The target is a 2Fe-2S ferredoxin-type domain-containing protein from an Acidobacteriota bacterium. Its binding site spans a helical stretch, neighbouring loops and strands, and the ends of the chain.

Target sequence: MSDFYEPWEKLIRLVILGRAFEVPEKNILLRQLQYISEDIGMGRYCWNGECRYCEVHFEKPGDPTQYPGLACRVRGTDGMRLTKLAPEVRYNLSDALAAAPPEEDAPEPSPRPSTPPAD

The starting design, a 94-residue minibinder: SRREREFQREFRRAADRIIRSYPITEENVRRIAKDLIRALARIANRRGYHQTEENVANRFHGLFLKEERESPPREAIERFLEYMDRFIAYLVRQ

Structure prediction before any mutation:
Amino acid sequence: MSDFYEPWEKLIRLVILGRAFEVPEKNILLRQLQYISEDIGMGRYCWNGECRYCEVHFEKPGDPTQYPGLACRVRGTDGMRLTKLAPEVRYNLSDALAAAPPEEDAPEPSPRPSTPPAD
Amino acid sequence: SRREREFQREFRRAADRIIRSYPITEENVRRIAKDLIRALARIANRRGYHQTEENVANRFHGLFLKEERESPPREAIERFLEYMDRFIAYLVRQ
């Protein structure tokens, strides 16, 4: 079993269909989506790149190119914008998208004290 | 369904044993979560649902990051158990 060993990291901005979110840096995108919507954990994803139900299209800051990618293989980075979502992903994010502020109204992500519990 | 409830009951008995094995503290939340994942995978496989520990861990890793950041240990564990009951329902419905 994979360790839950991800360091405590700062939260970064992820924009999804014009809505702003804060997600942990240094994680694959699908895990970042799961962070903001528990419904992702119940989606029909293989988590290994085979099924393609996690497909998204995205832009990065300063780059007008639209890239296709699998959320289980792509790392979300600060300021990334998801512009198109496969149906399973859109379905699993529907409540989170409805609740999130529009990008233009969102403050920058707050730094958090990130001291992991001692082992 | 009856299969779902029986699976959930069996898992909850194993989960209760695991949780009682550790003090519920920030230091133990990860260990408790890992043991819960292993128990869930073991019971699922015995019931024919073919779940690796990695598959089960993927289903909860992002939620764990959120609850670890946002919740006291006992609340985080209770949220994990709620999500694991939902995952059991998902497996039974496949």
């Amino acid at each position: 079993m994979s360790d839950f060993y991800e360091p405590w990291e700062k939260l970064i901005r992820l924009v999804i269909l014009g809505r702003a979110f804060e997600v942990p840096e240094k994680n694959i995108l699908l895990r970042q989506l799961q962070y903001i919507s528990e419904d992702i954990g119940m989606g029909r994803y293989c988590w290994n790149g085979e099924c393609r139900y996690c497909e998204v299209h995205f832009e990065k800051p300063g780059d007008p190119t639209q890239y296709p990618g699998l959320a289980c293989r792509v790392r979300g980075t600060d300021g990334m914008r998801l512009t198109k979502l496969a149906p399973e992903v859109r379905y699993n994010l529907s409540d989170a998208l409805a609740a999130a502020p529009p990008e233009e109204d969102a403050p920058e992500p707050s730094p958090r004290p990130s001291t992991p519990p001692a082992d | 369904s009856r299969r779902e409830r029986e699976f959930q009951r069996e898992f909850r008995r194993a989960a209760d044993r695991i949780i009682r094995s550790y003090p519920i503290t920030e230091e133990n939340v990860r260990r408790i979560a890992k043991d819960l994942i292993r128990a869930l995978a073991r019971i699922a496989n015995r019931r024919g649902y073919h779940q690796t520990e990695e598959n089960v861990a993927n289903r909860f890793h992002g939620l764990f990051l959120k609850e670890e950041r946002e919740s006291p240990p006992r609340e985080a564990i209770e949220r994990f158990l709620e999500y694991m009951d939902r995952f059991i329902a998902y497996l039974v419905r496949q």

All structures and outcomes here are computed rather than measured, so every verdict on binding is a prediction. Each variant is built on, and compared with, the best design so far, called the template.

## Variant 1

Problem: What's the verdict on G to A at binder position 62, L to F at 63 and Y to W at 90?

Solution: Unfavourable, with far weaker predicted binding. The binder's G62 hydrogen-bonds through its backbone to target Q34, whereas alanine presses against target R31, Q34 and Y35. Binder F63 meets target E38, and W90 adds a bond to the target's M42 backbone. Crowding at 62 is a plausible cause, though no substitution is isolated.

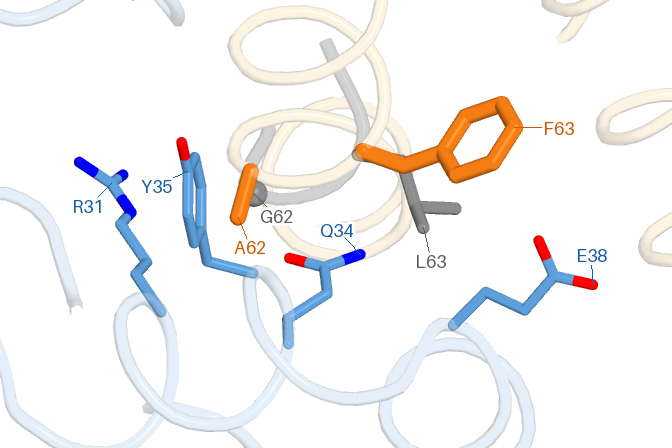
G to A at 62 and L to F at 63, with old side chains gray, new ones orange, and target R31, Q34, Y35 and E38 blue. Each close-up shows one of several predicted models, with close polar atoms joined by dashes; only those that persist from model to model count as bonds in the text.

## Variant 2

Problem: Evaluate E to P at position 70 and F to L at 87: better binder, worse binder, or equivalent?

Solution: A worse binder, as modelled. Position 70 has no lasting target contact either way, and leucine at 87 still touches target M42. Elsewhere, binder R69 leaves target L11, and binder R59 loses its bond to target Y45. Proline may disturb the helix carrying both arginines.

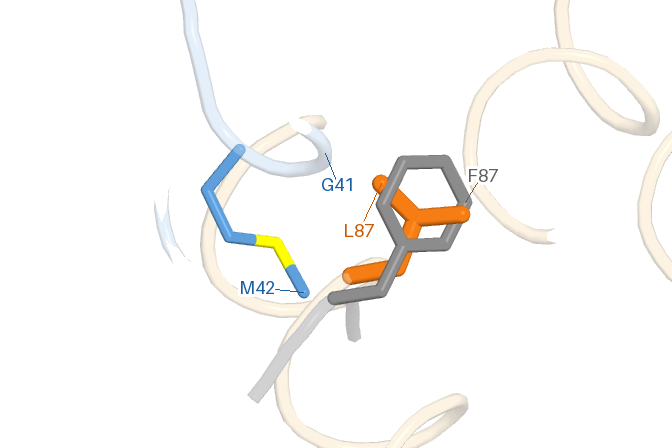
F to L at 87, beside target G41 and M42.

## Variant 3

Problem: If we swap E to R at position 26 and K to N at 34, does the binder hold on any differently?

Solution: Yes, it is predicted to hold on better. Position 26, previously without a stable contact, reaches target P116. Position 34 trades target M1 and a salt bridge with D3 for packing against F4, while binder R30 gains a bond to the target's Y5 backbone. Engaging both ends of the target chain may explain the gain. Both substitutions enter the template.

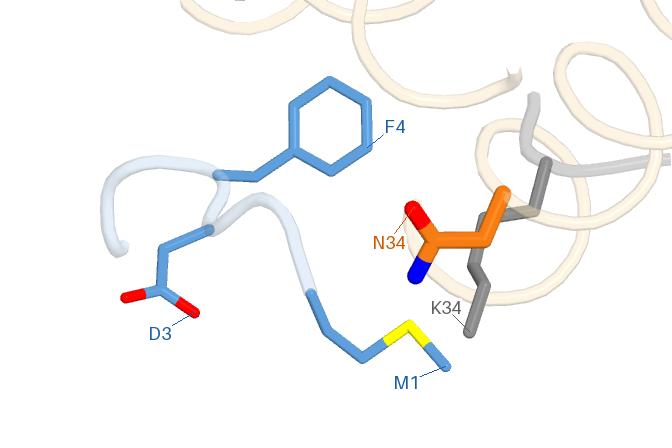
K to N at 34, near target M1, D3 and F4.

## Variant 4

Problem: What's the verdict on L to F at position 63, L to Q at 65 and K to R at 66?

Solution: Favourable: predicted binding improves. Leucine at 65 only rests against target Y5, P24 and Y35. Glutamine keeps these, adds W8, and hydrogen-bonds to target Y5, N27 and the backbone of E6 and P7. Its amide can both donate and accept hydrogen bonds, which probably suits this loop. Binder R66 adds a bond to the target's Y35 backbone, while F63 lies against target Q34 and E38. A few bonds disappear, including binder R79's salt bridge to target E38. The three substitutions share the credit and join the template.

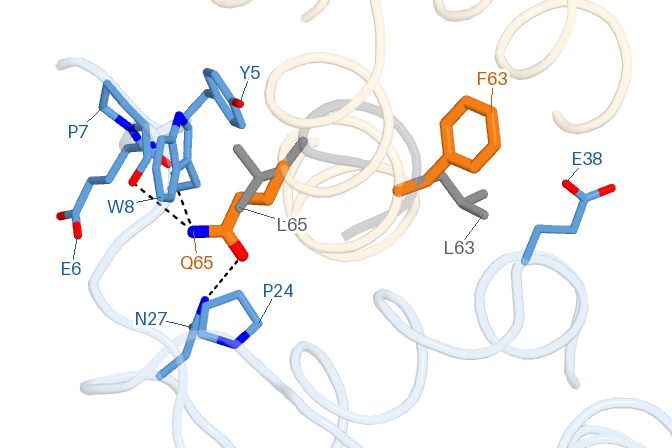
L to Q at 65 and L to F at 63, with target Y5, E6, P7, W8, P24, N27 and E38.

## Variant 5

Problem: Evaluate R to E at position 30 and H to Q at 61: better, worse or equivalent?

Solution: Worse, by prediction. The binder's H61 bonds to the backbone of target F4 and E6; glutamine bonds to target R31 instead. Glutamate at 30 only grazes target P7, where arginine packs. Binder N34 and R38 also lose bonds, suggesting a looser grip on the target's N-terminal loop.

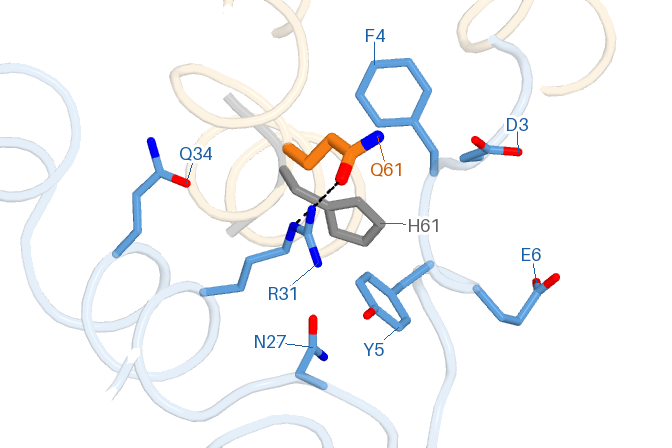
H to Q at 61, near target F4, E6 and R31.

## Variant 6

Problem: With N to D at position 58 and Y to L at 83, does the binder's hold change?

Solution: Yes, its modelled hold weakens. Aspartate at 58 turns a hydrogen bond with target R31 into a salt bridge. Leucine at 83 still touches target E38 and M42, but loses tyrosine's bonds to target Q34 and the E38 and G41 backbone. That loss may outweigh the new charge pair.

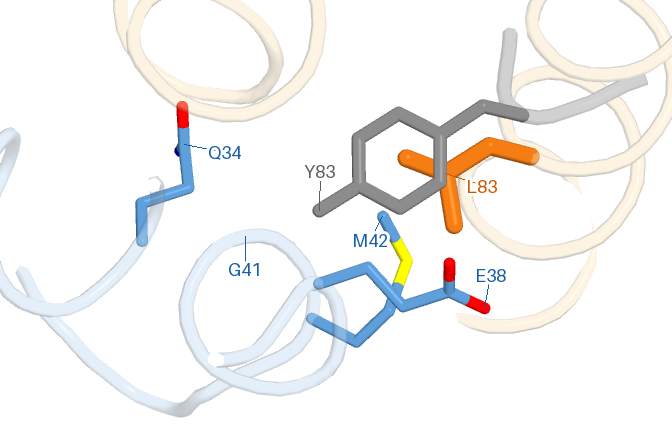
Y to L at 83, among target Q34, E38, G41 and M42.

## Variant 7

Problem: What's the verdict on H to D at position 50, Y to F at 83 and Y to R at 90?

Solution: Unfavourable, with weaker binding expected. Phenylalanine at 83 preserves the packing but, lacking a hydroxyl, drops the same bonds as leucine. Position 50 stays off the interface, and arginine at 90 still touches target M42. The missing hydroxyl is a reasonable suspect, although binder R86 also loses its salt bridge to target D39.

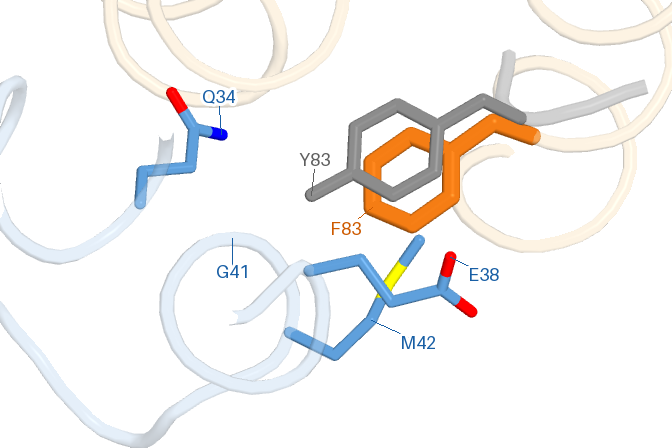
Y to F at 83, facing target Q34, E38, G41 and M42.

## Variant 8

Problem: Evaluate A to V at position 57 and N to V at 58: better, worse or equivalent?

Solution: A worse binder in the model. Position 57 loses target F4, and 58 keeps target W47 but no longer bonds to R31. Valine has no polar side-chain group and branches close to the backbone, which may sit awkwardly in this helix.

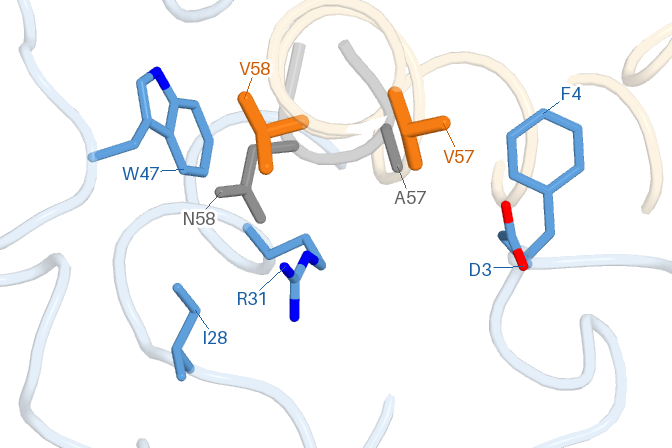
A to V at 57 and N to V at 58, with target F4, R31 and W47.

## Variant 9

Problem: If we swap R to Q at position 59 and R to S at 86, does the binder hold on differently?

Solution: Yes, it is predicted to lose much of its hold. Binder R59 bonds to the backbone of target G41, G43 and Y45 and leans on W47; glutamine does none of this. Serine at 86 forfeits salt bridges to target E38 and D39. Both places appear to reward arginine's reach and positive charge.

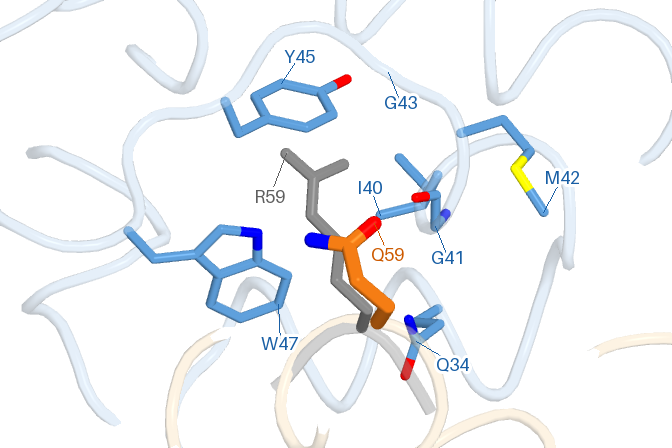
R to Q at 59, beside target G41, G43, Y45 and W47.

## Variant 10

Problem: What's the verdict on N to F at position 58 and H to T at 61?

Solution: Strongly unfavourable for computed binding. Phenylalanine at 58 touches target W47 but gives up the bond to R31. Threonine at 61 bonds to that arginine while losing the target's F4 and E6 backbone, as glutamine does. Histidine's ring may bridge that loop better.

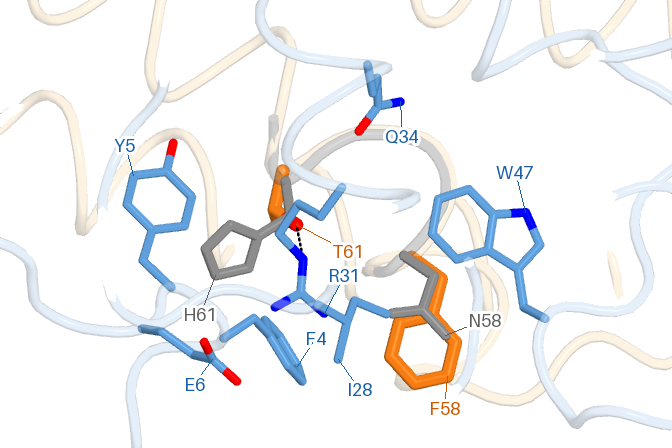
H to T at 61 and N to F at 58, near target F4, E6, R31 and W47.

## Variant 11

Problem: Evaluate N to S at position 34 and F to Y at 60: better, worse or equivalent?

Solution: Far worse by prediction, with no reliable placement on the target. In the template, binder N34 bonds to the target's F4 and Y5 backbone, while F60 only brushes target Q34. Serine may be too short, or tyrosine may upset the binder's fold; there are no trustworthy new contacts to decide.

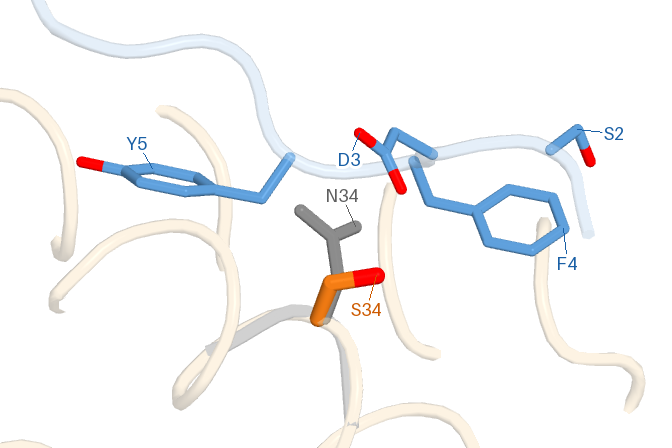
N to S at 34, overlaid on the template's pose, with target S2, D3, F4 and Y5.

## Variant 12

Problem: With R to E at position 26 and Q to P at 65, does the hold change?

Solution: Yes, the predicted hold drops sharply, and the binding arrangement is uncertain. Binder R26 forms a salt bridge with target D119, which glutamate would likely repel. Proline at 65 removes glutamine's amide and may kink the helix.

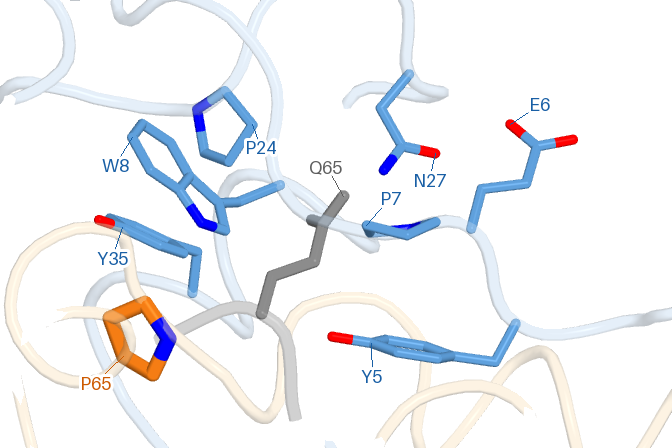
Q to P at 65, overlaid on the template's pose, near target Y5, E6, P7 and N27.

## Variant 13

Problem: What's the verdict on R to W at position 59, F to L at 64 and Q to R at 65?

Solution: Unfavourable, with far weaker modelled binding and no dependable complex. The template anchors separate target loops through R59 and Q65, while its F64 rests on target Y5. Bulkier replacements at 59 and 65 may disrupt both hydrogen-bond networks at once.

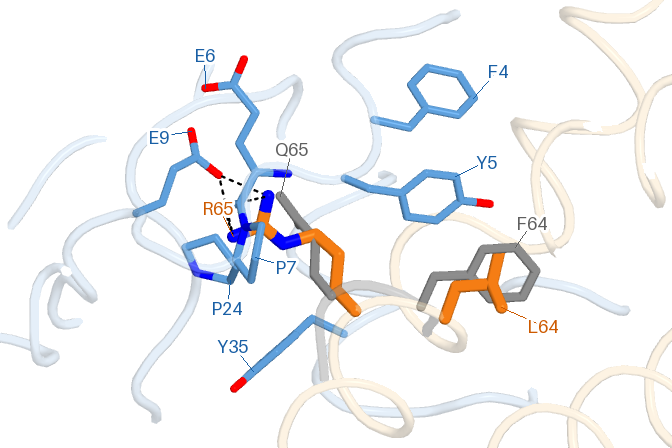
Q to R at 65 and F to L at 64, with target Y5, E6, P7 and Y35.

## Variant 14

Problem: Evaluate E to L at position 53 and G to V at 62: better, worse or equivalent?

Solution: A far worse binder, as computed. Leucine at 53 keeps target F4 and adds M1. Valine at 62 meets target R31 and Y35, but the backbone bond to target Q34 disappears, and binder H61 loses bonds to target E6 and Q34. As with alanine, a side chain here probably obstructs close approach.

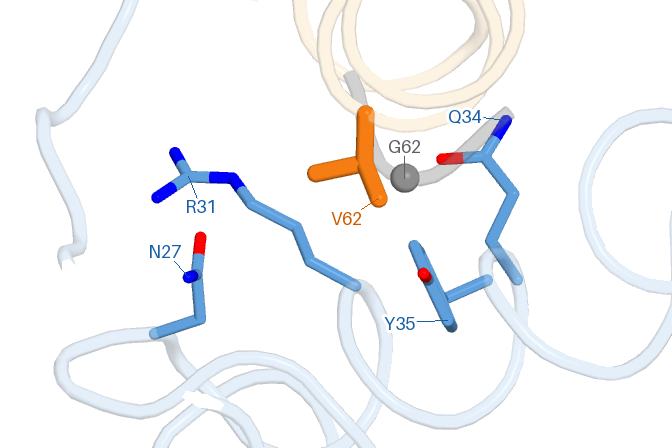
G to V at 62, among target N27, R31, Q34 and Y35.

## Variant 15

Problem: If we swap E to F at position 53 and R to V at 59, does the binder hold on differently?

Solution: Yes, it is expected to hold far less well, and the model cannot place it with confidence. Valine's side chain cannot reproduce binder R59's bonds to the target backbone. The effect at 53, where glutamate touches target F4, remains unclear.

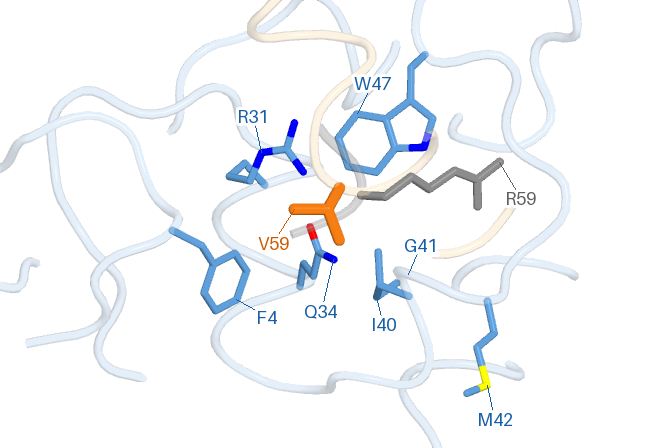
R to V at 59, with target Q34, G41, M42 and W47.

## Variant 16

Problem: What's the verdict on R to K at position 59 and F to V at 87?

Solution: Unfavourable: predicted binding weakens. Lysine keeps the charge but loses the bonds to target G41, G43 and Y45, along with the W47 contact. Valine at 87 still touches target M42. Charge alone seems unable to replace arginine's flat array of hydrogen-bond donors, though the smaller residue at 87 may contribute.

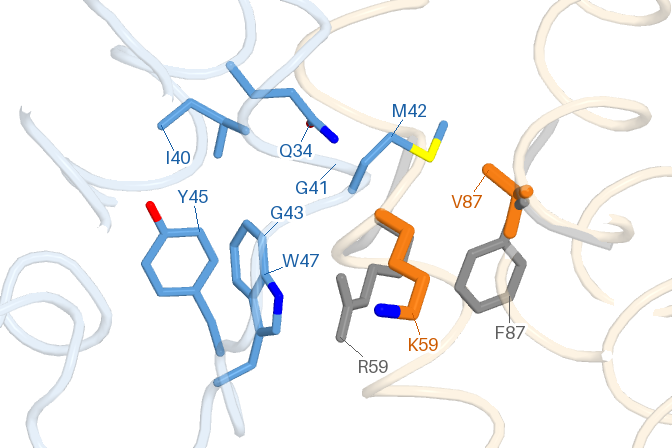
R to K at 59 and F to V at 87, near target G41, M42, G43, Y45 and W47.

## What this target wants

The best design is variant 4, predicted to bind far better than the start, with a confidently modelled interface. It carries E to R at position 26, K to N at 34, L to F at 63, L to Q at 65 and K to R at 66.

Its sequence: SRREREFQREFRRAADRIIRSYPITRENVRRIANDLIRALARIANRRGYHQTEENVANRFHGFFQREERESPPREAIERFLEYMDRFIAYLVRQ

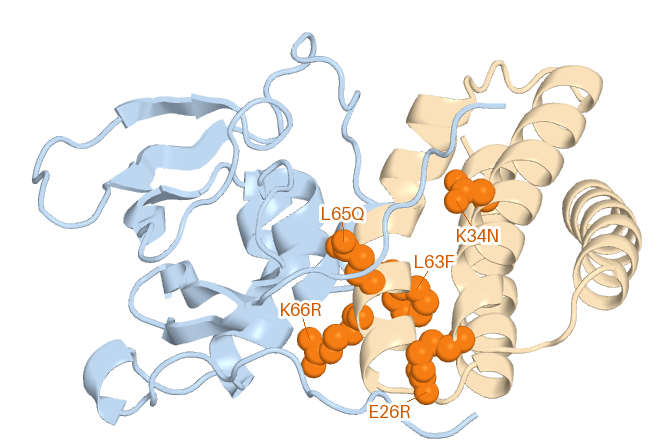
The whole final complex, with the target pale blue, the binder pale orange and side chains that differ from the start as orange spheres.

Because substitutions come in groups, preferences at single positions are inferences. Above all, the predictions favour side chains that hydrogen-bond to the target's backbone. Binder N34, H61 and Q65 do this along the N-terminal loop, while binder R59 and Y83 do it around target G41. Arginines at 26 and 86 complement the target's acidic residues, asparagine at 58 bonds to target R31, and aromatic rings at 64, 87 and 90 cover target Y5 and M42.

The predictions also favour keeping glycine at 62 and avoiding helical prolines, charge reversals at 26 and 30, and replacements that keep a residue's packing or charge but discard its hydrogen bonds.